# Side-chain replacements in a minibinder against a response regulatory domain-containing protein

The target is a response regulatory domain-containing protein from Pseudomonadota.

Target sequence: MPIPAFLVEDSAVIRKNLIPTLAELAGVSVIAFAEGQADALEWLRSHDGQWQLVIVDLFLKEGSGLGIIAECKQKRPLAPVVVLTNYATADMRRRCLELGADAFFDKSSQLEEFFSYCEQHFVN

Starting binder sequence: MMRILQAAFNEFKERYRRSGAAAPLDDSEYAFLFYREMRRQIRSGRYRRLLRRFLLLVLFGRALQ

Predicted starting complex, target first:
Amino acid sequence: MPIPAFLVEDSAVIRKNLIPTLAELAGVSVIAFAEGQADALEWLRSHDGQWQLVIVDLFLKEGSGLGIIAECKQKRPLAPVVVLTNYATADMRRRCLELGADAFFDKSSQLEEFFSYCEQHFVN
Amino acid sequence: MMRILQAAFNEFKERYRRSGAAAPLDDSEYAFLFYREMRRQIRSGRYRRLLRRFLLLVLFGRALQ
Repeated sequence: MPIPAFLVEDSAVIRKNLIPTLAELAGVSVIAFAEGQADALEWLRSHDGQWQLVIVDLFLKEGSGLGIIAECKQKRPLAPVVVLTNYATADMRRRCLELGADAFFDKSSQLEEFFSYCEQHFVN
Repeated sequence: MMRILQAAFNEFKERYRRSGAAAPLDDSEYAFLFYREMRRQIRSGRYRRLLRRFLLLVLFGRALQ
């Protein structure tokens, strides 16, 4: 059974390919998305119980993925939060993991690792 | 191996276009159809991982550069 996920990604081009690839390669069903922090947190709060995974980019047109990680882990510490970002510096990785992110991947160089992680950790 | 997969993908797209009356597909749609067809034929885990790498290159290689 596919894992219901919420995606925070502000690029429509990336979402167009990422959403069906998550379904095909990892059994992850993106049930909704947001392009910024405020919209993401509002949706997650309003739809508690309907999502099991958050996939978040750090660089957003509004707010920051760091704020999303922090609130998700404060309110639902057992729900996985996976970072997928172009800002995959050592500092950002450390900060995300300190906030409780369950995994961290560079969009430009670690897509294979990202999909493999999701397949292995979330698929029945 | 990637050049072989690219040539096979190009041939797959040409054959699909010739055999159907349906509207043309975009490259993402072709890539998923090709992936599913090749995955059915390939039993080796190593070659299946290479096929996944190829799919991701087609879908994301230009958008992330």

All structures, and all verdicts on whether a replacement strengthens, weakens or maintains binding, are computed rather than measured.

## 1. Y35F/L59M

Predicted affinity is lower for Y35F/L59M than for the parent sequence. In binder helix 2, F35 lacks the tyrosine hydroxyl but still lies against target E24 and L25. In helix 3, M59 keeps the backbone hydrogen bond to target N17 but leaves T21. Either replacement could be responsible.

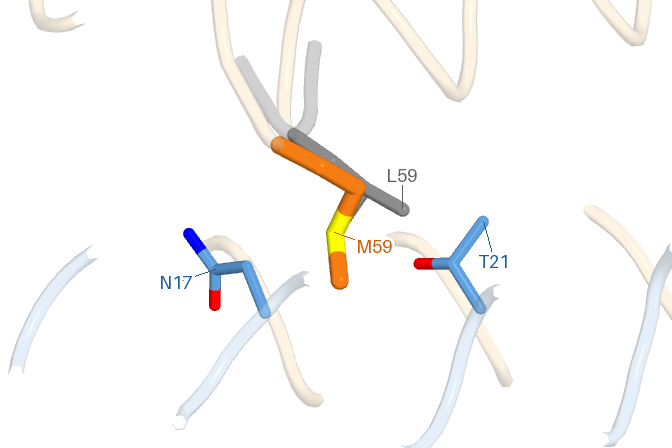
L59M beside target N17 and T21, with the old side chain gray, the new one orange and target residues blue. Each close-up shows one of several predicted models, with close polar atoms joined by dashes; some don't hold up in repeat predictions, and the text doesn't count them.

## 2. L25Y/L59M

L25Y/L59M also has lower predicted affinity. The binder's own position 25, in a loop, makes no stable target contact as leucine or tyrosine. M59 again gives up target T21, a possible shared cause, although it is not tested alone.

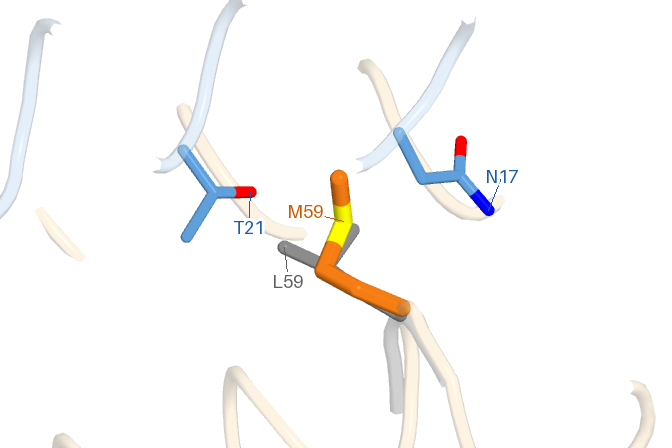
L59M with target N17 and T21.

## 3. R49Y/R53I/L59A

With R49Y/R53I/L59A, predicted affinity is much lower, and no reliable complex is obtained. In the parent sequence, binder R53 forms a salt bridge with target E112, which R49 only grazes. Both positive charges are now gone, and alanine is probably too short to cover target N17 and T21.

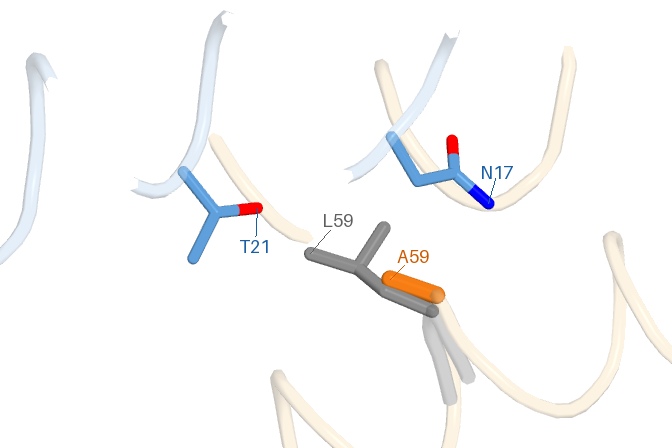
L59A overlaid on the parent pose, with target N17 and T21.

## 4. L59N/L64D

L59N/L64D gives much lower predicted affinity and an uncertain binding mode. Both leucines become polar. Binder L64 had rested on target K107 and L111, and a carboxylate could pair with the lysine but would be poorly suited to the leucine.

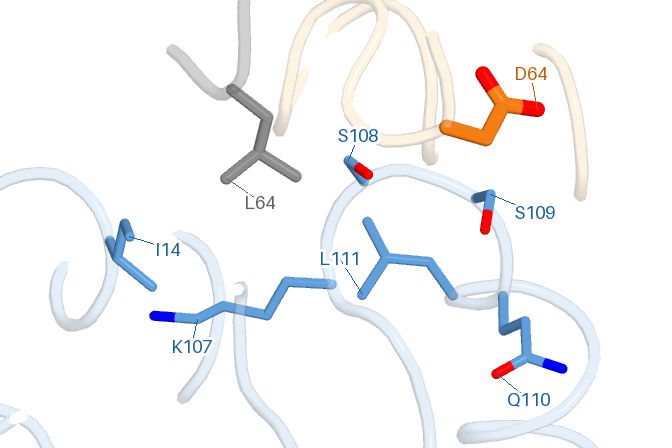
L64D overlaid on the parent pose, with target I14, K107 and L111 among the residues drawn.

## 5. N10D/L56I

Predicted affinity is higher with N10D/L56I. Binder position 10, in helix 1, stays away from the target. I56 meets the same target residues as leucine: L25, L111, E112 and F115. Its branching may fit this largely hydrophobic patch better, but the contacts do not explain the gain. This mutant becomes the parent sequence.

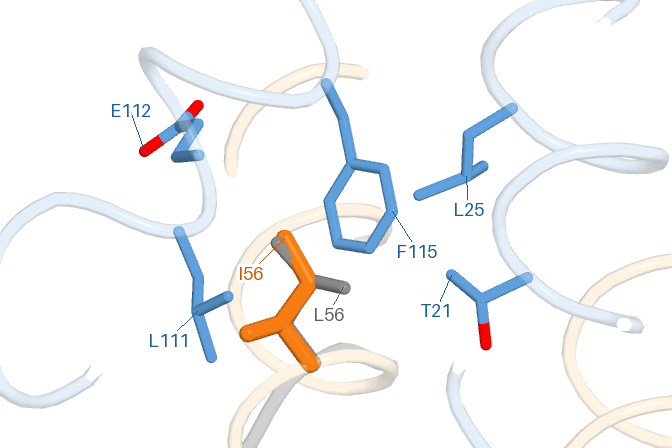
L56I with target T21, L25, L111, E112 and F115.

## 6. F32Y/L55Y/L59Q

For F32Y/L55Y/L59Q, predicted affinity is much lower, with no dependable pose. Binder F32 had covered target P20, T21 and E24, while L55 met target L25 and L59 met N17. Each replacement adds a polar group, which may be costly to bury without a hydrogen-bond partner.

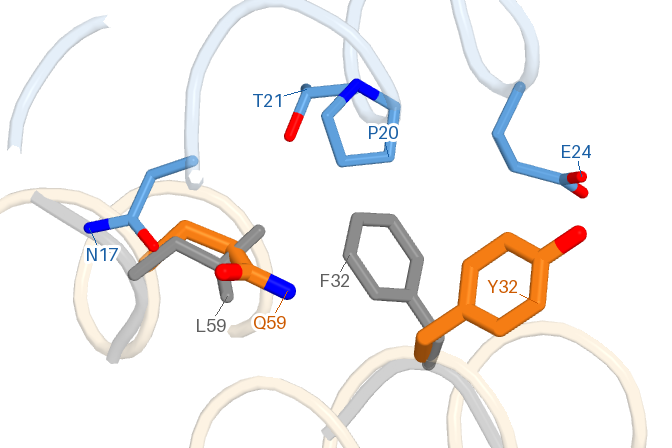
F32Y and L59Q with target N17, P20, T21 and E24.

## 7. D26E/R49F/I56L

D26E/R49F/I56L is lower in predicted affinity. Binder E26 preserves the salt bridge with target K16, and F49, like arginine, only brushes E112. The restored L56 misses target L111, although it reached it in the starting design, and binder S28 loses its hydrogen bond to target N17. These losses may account for the decline.

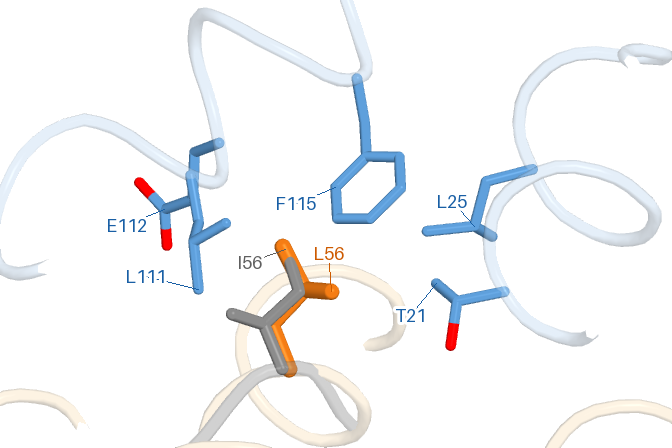
I56L with target T21, L25, L111, E112 and F115.

## 8. R52K/L55V/L59I

R52K/L55V/L59I again yields lower predicted affinity. Binder K52 retains the salt bridge with target E119, but the shorter V55 scarcely reaches target L25, and I59 lacks the backbone hydrogen bond to N17. Binder R39 also loses a salt bridge with target E24, and L64 leaves target K107, suggesting a generally looser fit.

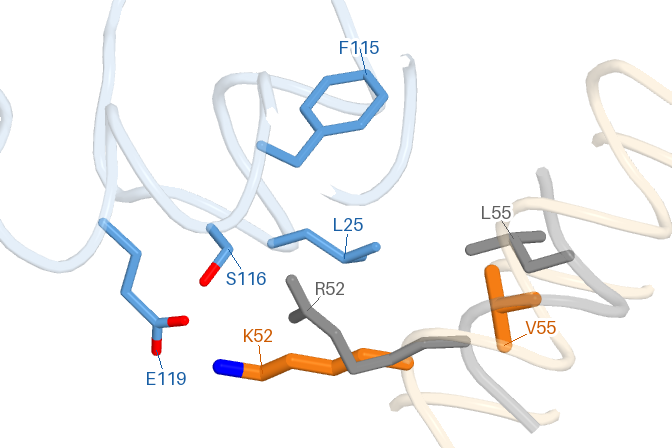
R52K and L55V with target L25, F115, S116 and E119.

## 9. F32V/L55F

Predicted affinity is much lower for F32V/L55F, and the binder cannot be placed with confidence. The mutant removes a ring that covered target P20, T21 and E24, and introduces one where leucine met target L25. Without a reliable pose, the cause remains unresolved.

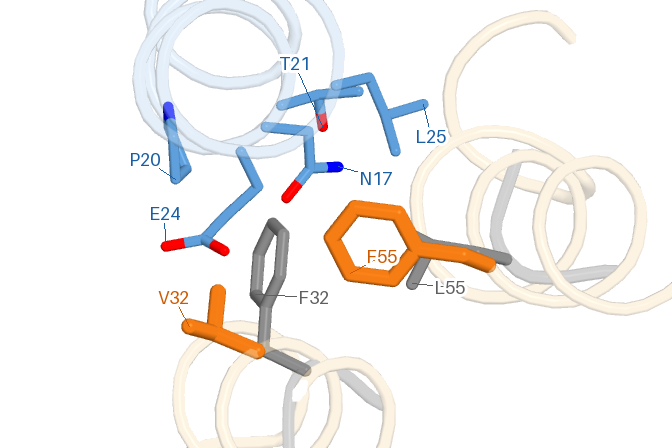
F32V and L55F with target N17, P20, T21, E24 and L25.

## 10. A7R/F32V/L59M

A7R/F32V/L59M has higher predicted affinity. Binder R7 has no lasting target contact, V32 keeps only target E24, and M59 engages N17 just as leucine does in the parent sequence. The contacts do not explain the improvement, but F32V and L59M, both seen in weaker mutants, evidently depend on their context. All three replacements are carried forward.

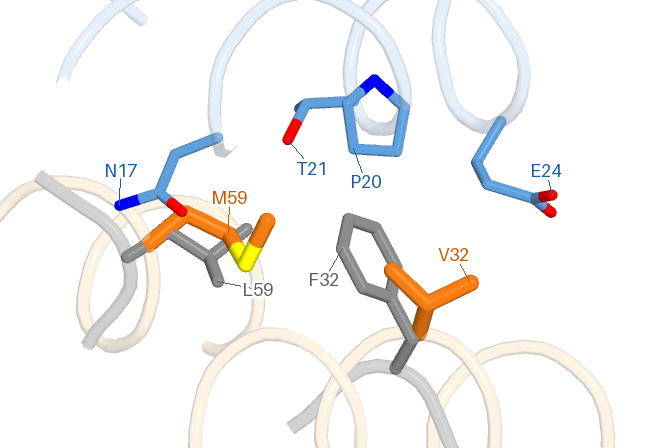
F32V and L59M with target N17, P20, T21 and E24.

## 11. R36D/L55I/L64M

With R36D/L55I/L64M, predicted affinity is much lower. Binder R36 had formed a salt bridge with target E24, whereas D36 places a negative charge beside that glutamate and probably repels it. In addition, I55 withdraws from target L25, and M64 from K107 and L111.

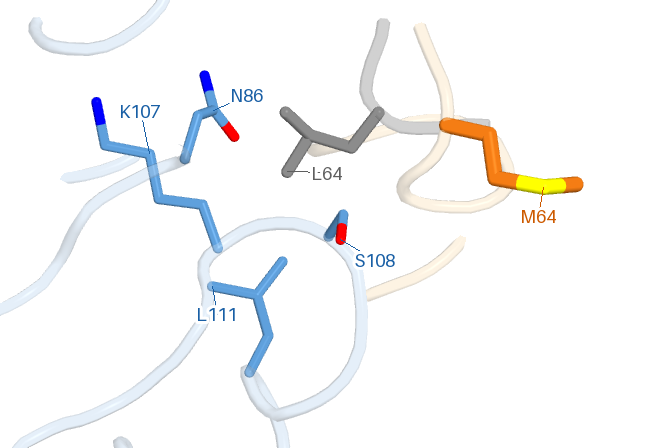
L64M with target N86, K107, S108 and L111.

## 12. R39A/L64V

R39A/L64V gives lower predicted affinity. Alanine removes a positive charge that, in this parent sequence, only just reaches target E24. Binder V64 still touches target K107 but not L111, consistent with a need for leucine's length near the end of helix 3.

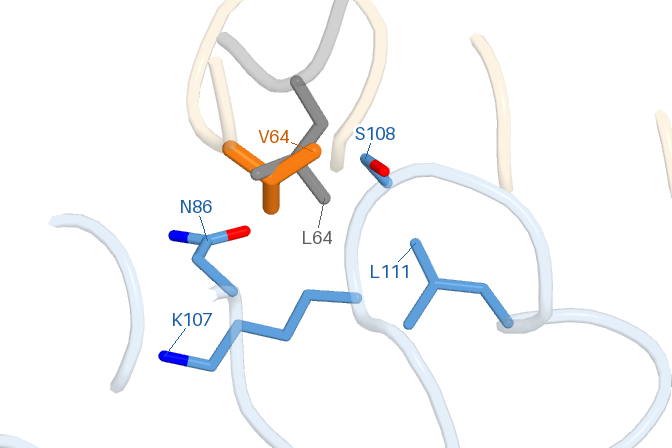
L64V with target N86, K107, S108 and L111.

## 13. D26N/R52M/R53F

Predicted affinity is much lower for D26N/R52M/R53F, which has no trustworthy pose. The replacements neutralize the binder's partners for target K16, E119 and E112, respectively. Methionine also cannot reproduce the hydrogen bond from R52 to the backbone of target L25. The combined loss of charge pairing is a plausible cause.

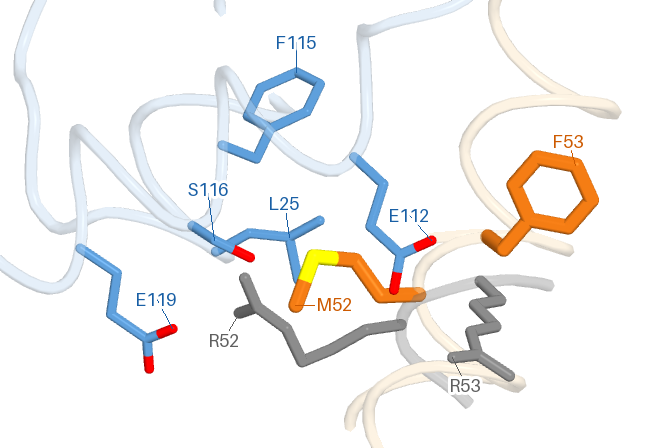
R52M and R53F with target L25, E112, F115, S116 and E119.

## 14. Y47A/L50A/L55F

For Y47A/L50A/L55F, predicted affinity is higher. Binder positions 47 and 50 have no persistent target contact before or after. Where L55 met only target L25, the broader F55 ring also covers T21 and E24, and binder V32 gains target P20.

This wider packing may explain the gain, but the alanines could contribute indirectly. V32 and F55 also occur together in mutant 9, so the pair's effect appears to depend on the remaining sequence. This mutant becomes the parent sequence.

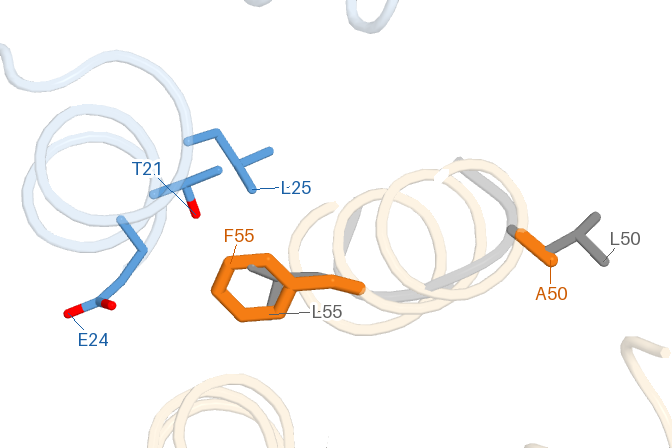
L55F and L50A with target T21, E24 and L25.

## 15. G20P/P24H/R52K

G20P/P24H/R52K leaves predicted affinity essentially unchanged. Binder loop positions 20 and 24 remain off the interface. K52 keeps the packing on target L25 and the salt bridge with E119, but drops arginine's hydrogen bonds to the backbone of L25 and F115. Binder L64 also leaves target K107. Charge may matter more at position 52 than those hydrogen bonds do. The parent sequence is retained.

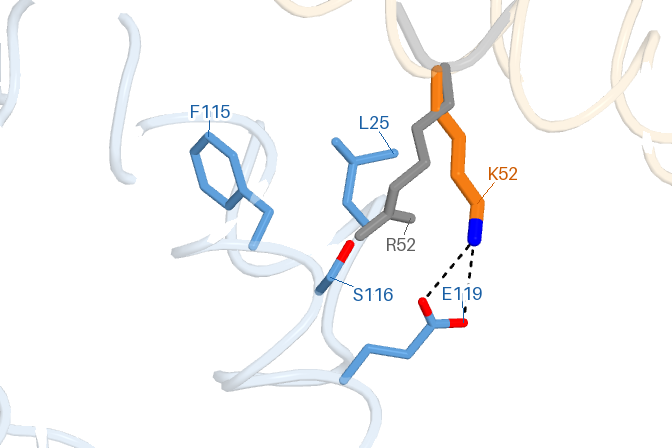
R52K with target L25, F115, S116 and E119.

## 16. D26H/R53K/F55D

D26H/R53K/F55D has much lower predicted affinity and no well-defined pose. Binder H26 lacks the negative charge that paired with target K16, while K53 could in principle still pair with E112. D55 substitutes a carboxylate for the ring, probably a poor match for both acidic E24 and hydrophobic L25 on the target.

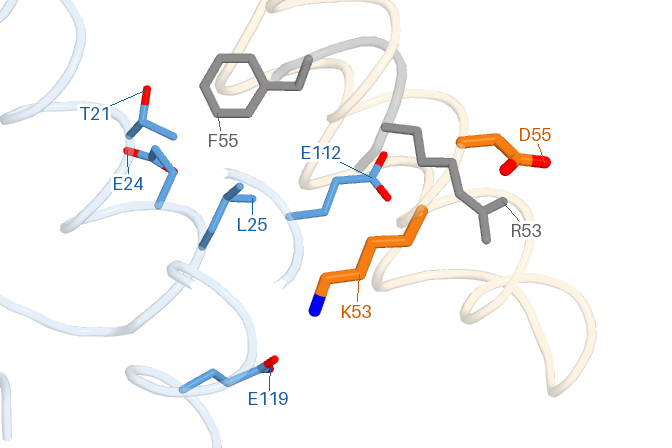
F55D and R53K overlaid on the parent pose, with target T21, E24, L25, E112 and E119.

## 17. R39N/R52W/F60L

Predicted affinity is much lower with R39N/R52W/F60L. Binder N39 loses the salt bridge with target E24. W52 lies against target L25, F115 and S116 but forfeits the E119 salt bridge and the backbone hydrogen bonds. The smaller L60 keeps target N17, L18, L111 and F115 but not T21.

Elsewhere, binder M59 takes over target P20 from V32, and L64 gains target L111. The new packing apparently does not make up for the losses.

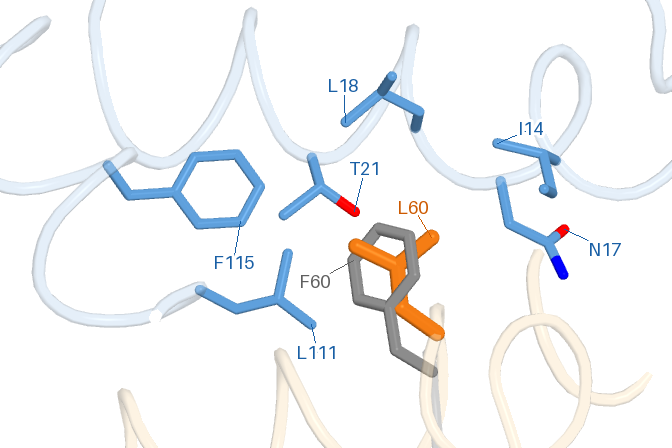
F60L with target I14, N17, L18, T21, L111 and F115.

## 18. D26Q/Y35I/R52T

D26Q/Y35I/R52T is likewise much lower in predicted affinity. Neutral binder Q26 hardly reaches target K16, and I35 leaves E24 and only skims L25. T52 still touches target L25 but loses the E119 salt bridge and the backbone hydrogen bonds. Binder V32 also leaves target P20. Charge pairing and packing are reduced together, so neither can be singled out.

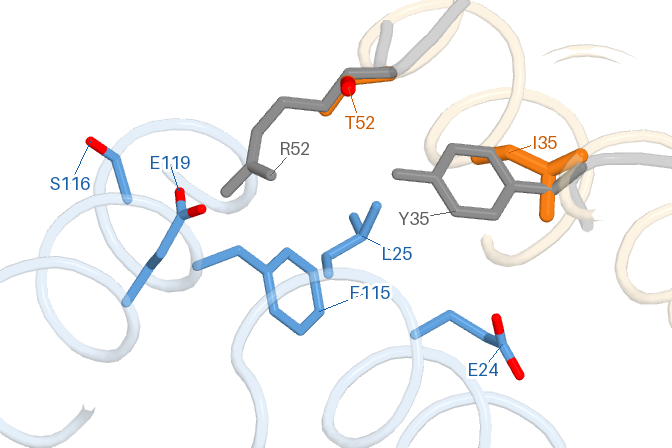
R52T and Y35I with target E24, L25, F115, S116 and E119.

## Final design and target preferences

Mutant 14 is the best design overall, with a confidently modelled interface and much higher predicted affinity than the starting binder. It carries A7R/N10D/F32V/Y47A/L50A/L55F/L56I/L59M.

Final binder sequence: MMRILQRAFDEFKERYRRSGAAAPLDDSEYAVLFYREMRRQIRSGRARRALRRFFILVMFGRALQ

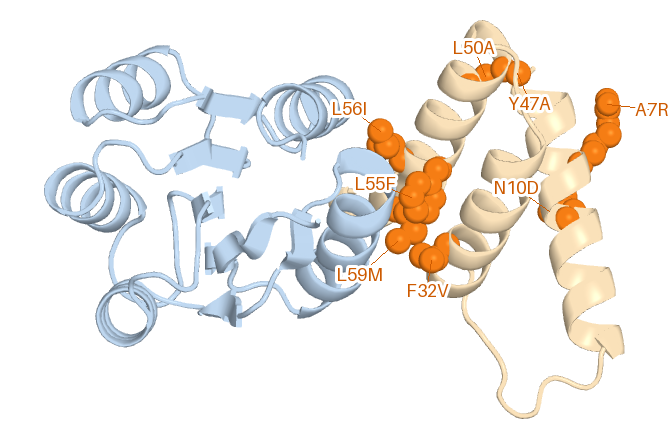
The final complex, with the target pale blue, the binder pale orange and side chains that differ from the start as orange spheres.

Because every mutant combines replacements, individual preferences are inferences. The predictions favor a hydrophobic face on binder helix 3. I56 and F60 share target L111 and F115, F55 spans T21, E24 and L25, M59 meets N17, and L64 reaches I14 and K107. On binder helix 2, V32 and Y35 extend the packing across target P20, E24 and L25, while S28 hydrogen-bonds to K16 and N17.

Around this face, the predictions favor complementary charges: binder D26 for target K16, R36 and R39 for E24, R53 for E112, and arginine or lysine at position 52 for E119. They disfavor neutralizing these residues, placing an acid near target E24, and putting polar or smaller side chains at binder positions 55, 59 and 64.